User: The target is RNA 2',3'-cyclic phosphodiesterase from Halobacillus.

Target sequence: MNSHYFVGIQVPRELAGHLSSWQHTLQKHMRYKVWTNAEDFHVTLKFLGAASDEKINRLMSMLQQQNLPDAFSTTVGPAGGFGHPEAPRVFLAEVEKPPGLVKLYKRVEEAAAASGWEREKRDFHPHITLAKKQAEGRSPLSLSHVPAVFQQQFSIMVERITLYRIHPGENPKYKDVFTIDL

Starting minibinder: HPERLSPEQFEELLERLTAYLLAYAREEGIEMSASEVAQFAFEFIEDVSVDDLSDVFSEALEDFEDPVAQ

Predicted complex (target, then binder):
Amino acid sequence: MNSHYFVGIQVPRELAGHLSSWQHTLQKHMRYKVWTNAEDFHVTLKFLGAASDEKINRLMSMLQQQNLPDAFSTTVGPAGGFGHPEAPRVFLAEVEKPPGLVKLYKRVEEAAAASGWEREKRDFHPHITLAKKQAEGRSPLSLSHVPAVFQQQFSIMVERITLYRIHPGENPKYKDVFTIDL
Amino acid sequence: HPERLSPEQFEELLERLTAYLLAYAREEGIEMSASEVAQFAFEFIEDVSVDDLSDVFSEALEDFEDPVAQ
Repeated sequence: MNSHYFVGIQVPRELAGHLSSWQHTLQKHMRYKVWTNAEDFHVTLKFLGAASDEKINRLMSMLQQQNLPDAFSTTVGPAGGFGHPEAPRVFLAEVEKPPGLVKLYKRVEEAAAASGWEREKRDFHPHITLAKKQAEGRSPLSLSHVPAVFQQQFSIMVERITLYRIHPGENPKYKDVFTIDL
Repeated sequence: HPERLSPEQFEELLERLTAYLLAYAREEGIEMSASEVAQFAFEFIEDVSVDDLSDVFSEALEDFEDPVAQ
């Protein structure tokens, strides 16, 4: 039985603290069934699903051959959501797409395609999931005066990409397997 | 305390839900790759317990049909 993987960007510890504060404030307004563990915050670049060790090794080799961008900065925030504005199914932090992130995404997509993964059909929308599976409440983002914490923005450096192995049912559930420095 | 799915139960659920949603996407003309549908299904069930099983397909479909964040 093969393990499940994705390629992503780790969230720095200082930013994870800020996002946990957003979750704390959000809990005054909404109940979600799933709240992302602070150790699990990430930006997904490519979901890989179930894969053999050989296929994963081929992908990692292909990624090391790609002309990946040098480390770059991006902006995290403000808060956003997927789904209905008043009751989003996913509550998230937005992530800006500077040229470095666009290039990084495309190189990861190219390496994955060369290693046997399908190309994505939907546009790349980088984000950090804070909570999902909405149960009840109304989004504070749809209020006439949105809590200031949700309007915060943070600058971060993207210095590496990480291969994560997923351990369903565990908390935290993502394990760092391998990293590539930019 | 909720019981976790076994690895075999998880893989079976994942396979069935992915196939169900992919068939739905094709029927409805939703433009998603098999990989994107599999990702949605995986992310929906990665925290599911045995107690949640009876409603998983209907709840997943409700979230899947929500087009705002496509």

Advisor: All structures and binding changes here are a model's predictions, not measurements.

User: What does editing the binder's Asp66 to Gln, in helix 3, do?

Advisor: Predicted affinity is higher. Asp66 rests only against the target's Gly83, whereas Gln also reaches His84 and Arg89 and hydrogen bonds to the Arg89 backbone. The longer, neutral side chain seems to suit this loop. This mutant becomes the template, the design that further edits build on.

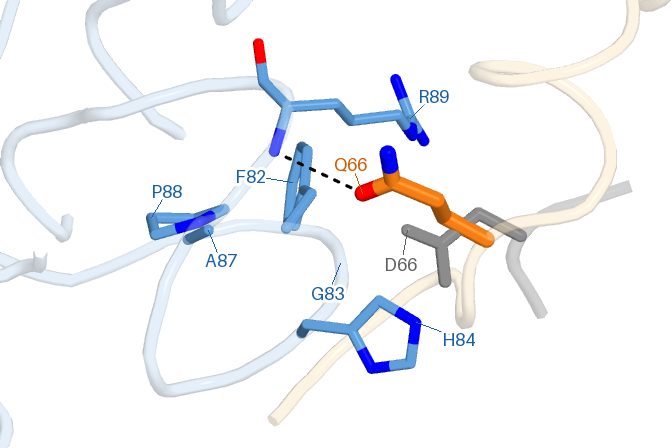
Asp66 to Gln near target Gly83, His84 and Arg89, with the old side chain gray, the new one orange and target residues blue. In every panel, a dashed line is a polar contact in that particular model; the description keeps to bonds found in a majority of the models.

User: And Phe42 to Ile with Val48 to Ile?

Advisor: Predicted affinity is much lower, and the model finds no convincing placement for the binder. In the template, Phe42 on helix 2 lies against the target's His4, Phe47 and Ile166, while the loop residue Val48 just grazes Lys133. Either edit could be responsible.

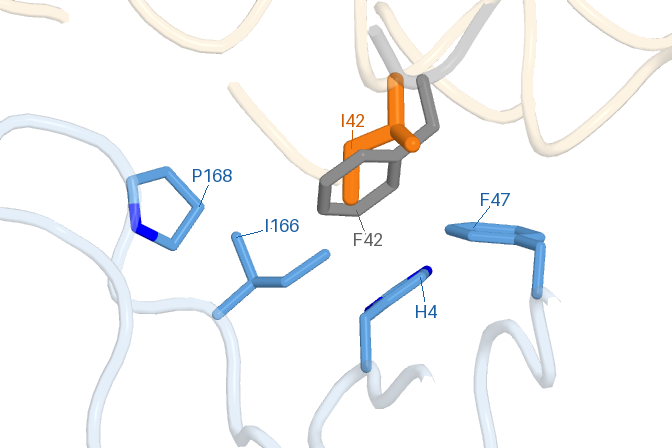
Phe42 to Ile, with target His4, Phe47, Ile166 and Pro168.

User: What about Asp47 to Leu, in the loop after helix 2?

Advisor: This mutant has far lower predicted affinity and no reliable docked structure. Asp47 sits against the target's Val34 and forms a salt bridge with Lys173. Leucine is similar in shape but uncharged, so the carboxylate probably matters in this lysine-rich patch.

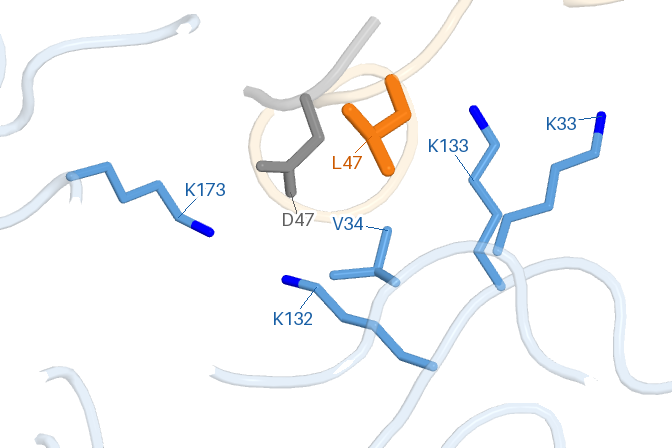
Asp47 to Leu, with target Val34, Lys132, Lys133 and Lys173.

User: How do Phe40 to Met and Gln70 to Leu fare?

Advisor: Predicted affinity is lower. Position 40 on helix 2 stays peripheral, brushing the target's Arg122 instead of Arg89. The terminal residue 70 gives up a hydrogen bond to the Gly81 backbone and moves against Glu120 and Arg122, bonding backbone to backbone with His125. The binder's Gln66 also loses its hydrogen bond to Arg89, so rearranging the tail may cost more than it gains.

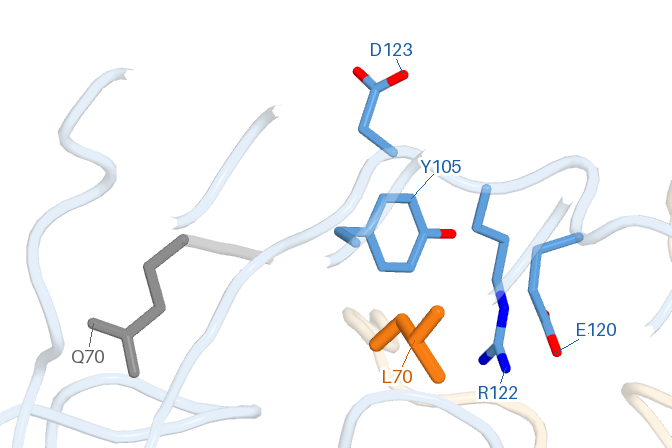
Gln70 to Leu near target Glu120 and Arg122, with the old binder overlaid on the new pose.

User: What happens with Ser35 to Thr and Glu46 to Asn, both in helix 2?

Advisor: The model predicts much lower affinity and cannot place the binder with confidence. Ser35 only skims the target's Glu118, but Glu46 makes a salt bridge with Lys132, a hydrogen bond to Tyr174 and a backbone bond with Gly169. The shorter, neutral Asn is the likelier culprit, though the edits are not separated.

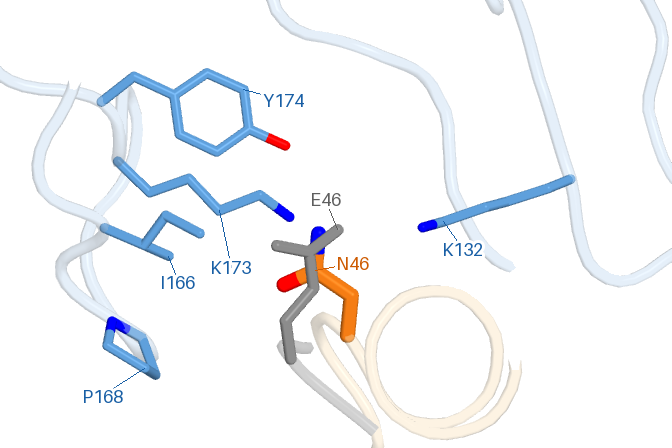
Glu46 to Asn, with target Lys132, Lys173 and Tyr174.

User: And Phe10 to Tyr, in helix 1?

Advisor: Predicted affinity ends up far lower. Phe10 leans on the target's Pro168, and Tyr touches Gly169 as well. However, the binder shifts, with its Arg4 losing contact with Gly169 and Glu170, and its Phe42 leaving His4. The added hydroxyl may not fit against this loop in the original pose.

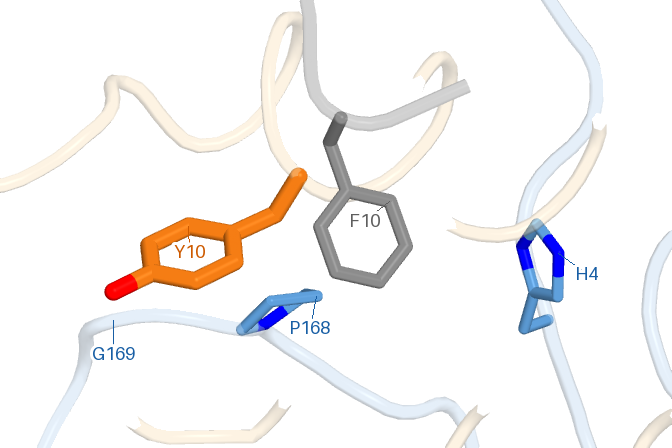
Phe10 to Tyr, with target His4, Pro168 and Gly169.

User: What about Arg4 to Trp with Phe40 to His?

Advisor: The pair gives much lower predicted affinity. In the N-terminal loop, Trp4 keeps the hydrogen bond to the target's Gly169 backbone but loses the salt bridge with Glu170. His40, like Phe, hardly reaches Arg89. The binder's Glu11 and Glu46 lose hydrogen bonds to His4 and Gly169, suggesting a wider disturbance that cannot be assigned to one edit.

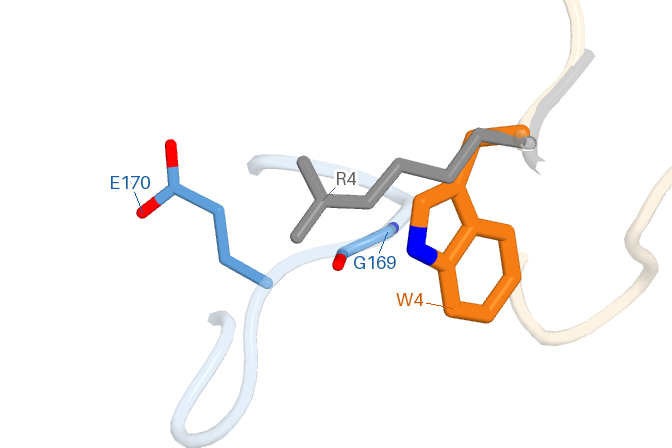
Arg4 to Trp, with target Gly169 and Glu170.

User: How does Glu31 to Asp do, in the loop before helix 2?

Advisor: It has higher predicted affinity and becomes the template. Glu31 has no lasting contact, whereas Asp forms a salt bridge with the target's Lys121. The shorter side chain may hold the same charge in a better position.

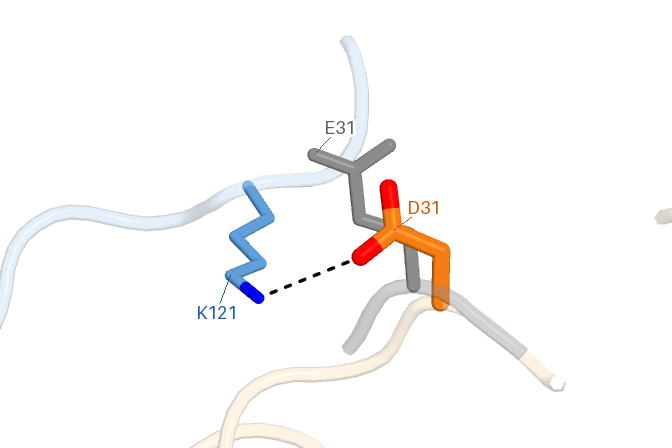
Glu31 to Asp, with target Lys121.

User: And Glu36 to Asp with Gln66 to Glu?

Advisor: Predicted affinity is far lower. On helix 2, Glu36 sits near the target's like-charged Glu120 but hydrogen bonds to the backbone of Lys121 and Arg122. Asp keeps the repulsion and loses those bonds. Glu66 gains a salt bridge with Arg89 but gives up Gln's packing and backbone bonds around His84 and Arg89. Both changes plausibly hurt.

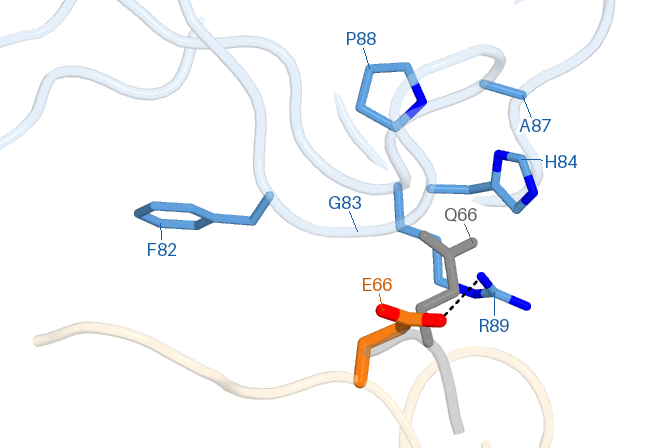
Gln66 to Glu, with target Gly83, His84 and Arg89.

User: What does Phe42 to Val do?

Advisor: Predicted affinity is about the same, so the template stays. Val keeps contact with the target's Phe47 while losing His4 and Ile166. The ring appears dispensable, so its loss alone is unlikely to explain the earlier double Ile mutant.

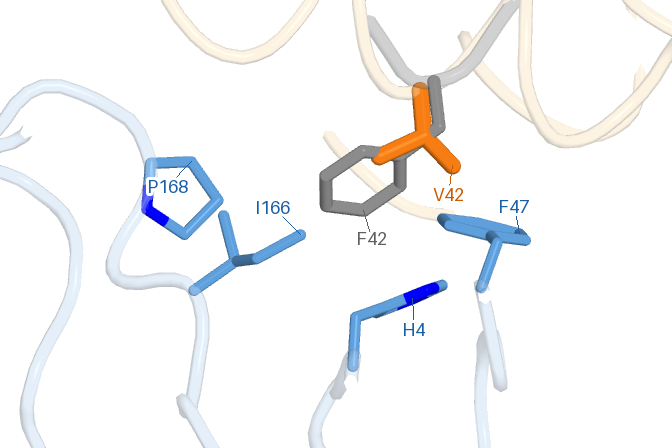
Phe42 to Val, with target His4, Phe47 and Ile166.

User: And Pro67 to Tyr, in helix 3?

Advisor: Predicted affinity is essentially unchanged, and the edit is not kept. Pro touches the target's His84, while Tyr lies against Arg89 and Arg122 and hydrogen bonds to the latter. Losses elsewhere, including binder Glu59's hydrogen bond to Gln134, may offset these gains.

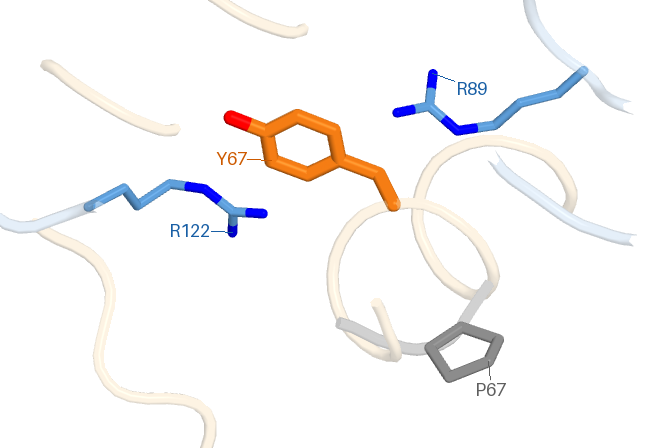
Pro67 to Tyr near target Arg89 and Arg122, with the old binder overlaid on the new pose.

User: What if Pro67 to Tyr comes with Glu36 to Asn?

Advisor: Predicted affinity is higher, and both edits enter the template. Tyr67 again meets the target's Arg89 and Arg122. Asn36 gives up Glu's backbone bonds but replaces the repulsion from Glu120 with a hydrogen bond. Since Tyr67 alone makes no difference, Asn36 appears to supply the gain, at least alongside Tyr67.

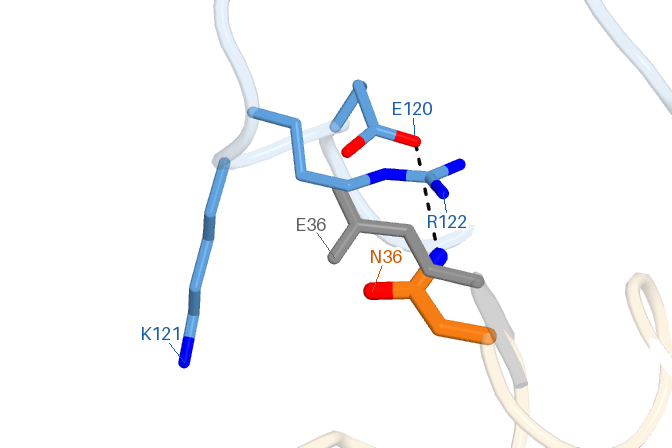
Glu36 to Asn, with target Glu120, Lys121 and Arg122.

User: How about Asn36 to Thr with Val48 to Ala?

Advisor: Predicted affinity holds roughly level, and the template stays. Thr36 trades the hydrogen bond to the target's Glu120 for contact with Arg122, and Ala48 loses a faint touch on Lys133. Being uncharged at 36 may matter more than that particular bond.

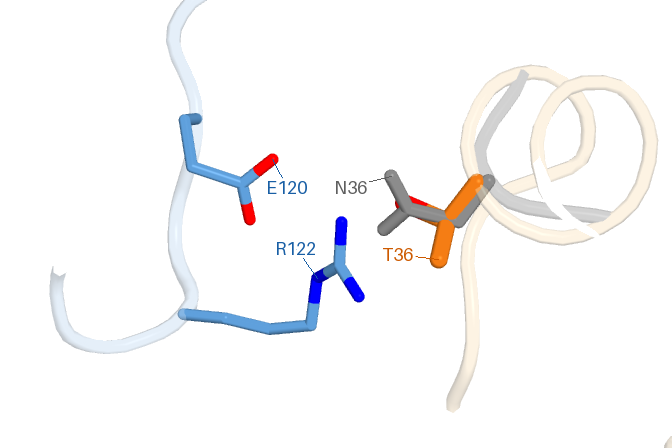
Asn36 to Thr, with target Glu120 and Arg122.

User: And Arg4 to Val with Gln66 to Trp?

Advisor: Predicted affinity comes out lower. Val4 still touches the target's Gly169 but loses the hydrogen bond there and the contact with Glu170. Gln66 only grazes Arg89 in this template, while Trp lies against Gly83 and His84. The binder's Glu59 also leaves Gln134. These contacts do not show which edit is costly.

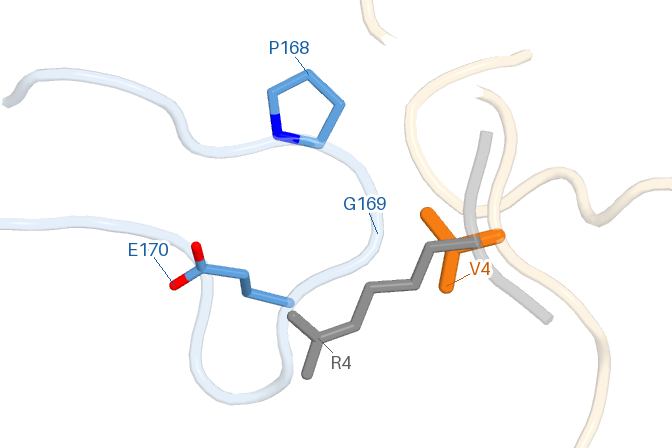
Arg4 to Val, with target Pro168, Gly169 and Glu170.

User: What does Glu11 to Trp do, in helix 1?

Advisor: It gives much lower predicted affinity. Glu11 touches the target's Met1, and Trp spreads onto His4, Ile166 and Pro168 too. But the pose moves, and the binder's Arg4 loses contact with Gly169 while its Ser35 loses a hydrogen bond to Glu118. The bulky ring probably wedges the binder out of position.

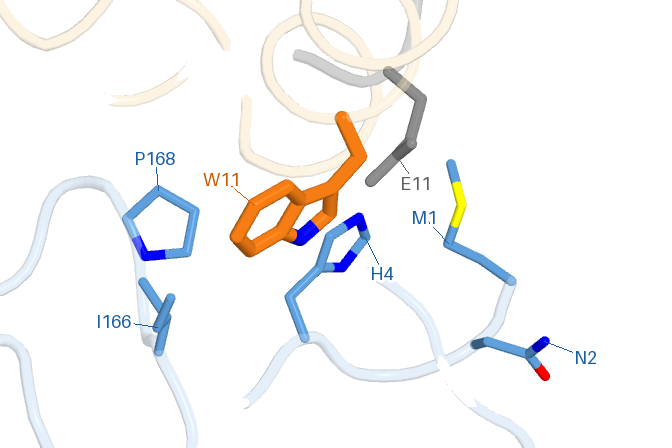
Glu11 to Trp, with target Met1, His4, Ile166 and Pro168.

User: And Arg4 to Pro with Phe42 to Val?

Advisor: Predicted affinity is higher, and both edits are kept. Pro4 retains only a slight contact with the target's Gly169, and Val42 again keeps just Phe47. Meanwhile the binder's Leu14 settles against His4, and its Asp47 gains a salt bridge with Lys132. Val42 alone makes no difference in an earlier template, so Pro4 or the combination may help the binder seat itself, though their own contacts do not explain the gain.

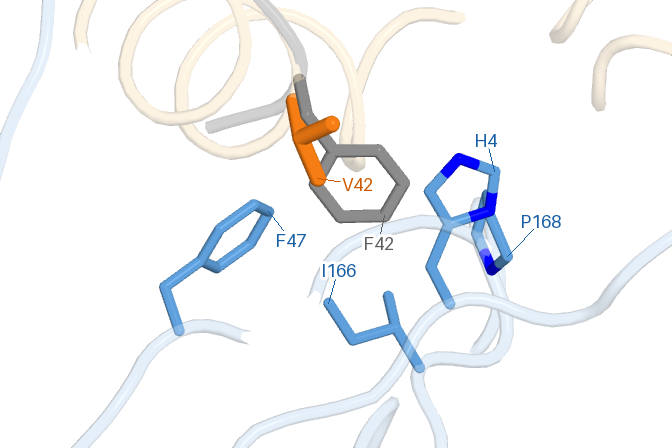
Phe42 to Val, with target His4, Phe47 and Ile166.

User: Which design is best overall?

Advisor: That last mutant, with a confidently modelled interface and far higher predicted affinity than the start. It carries Arg4 to Pro, Glu31 to Asp, Glu36 to Asn, Phe42 to Val, Asp66 to Gln and Pro67 to Tyr.

Final sequence: HPEPLSPEQFEELLERLTAYLLAYAREEGIDMSASNVAQFAVEFIEDVSVDDLSDVFSEALEDFEQYVAQ

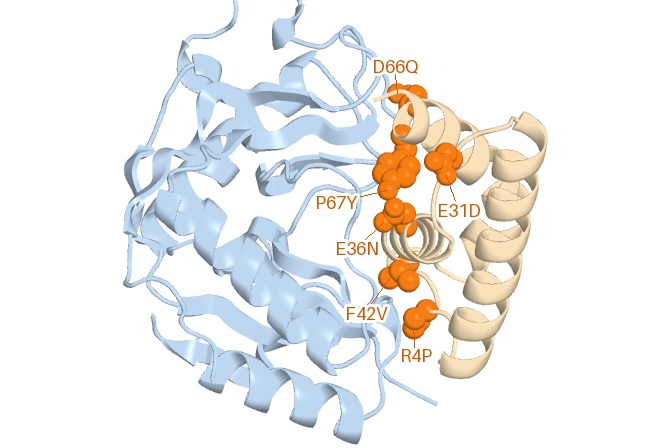
The final complex, with the target pale blue, the binder pale orange and side chains that differ from the start as orange spheres.

User: What does this target want from a binder?

Advisor: The predictions favor acidic side chains at binder positions 46 and 47, facing the target's Lys132 and Lys173, with backbone hydrogen bonds from 43 and 44 to Lys132 and Lys133 alongside. Position 36 does best with a neutral polar residue beside Glu120, and a small hydrophobic residue at 42 suffices against Phe47. On helix 3, Gln66 and Tyr67 lie against the target's Arg89, which pairs with the binder's Asp63. Asp31 and Pro4 are also in the favored design, though neither ends up with a firm contact.

The predictions argue against removing the charge at 47, and probably at 46, against an acid at 36, and against enlarging Phe10 or Glu11, where extra contact comes with a displaced binder.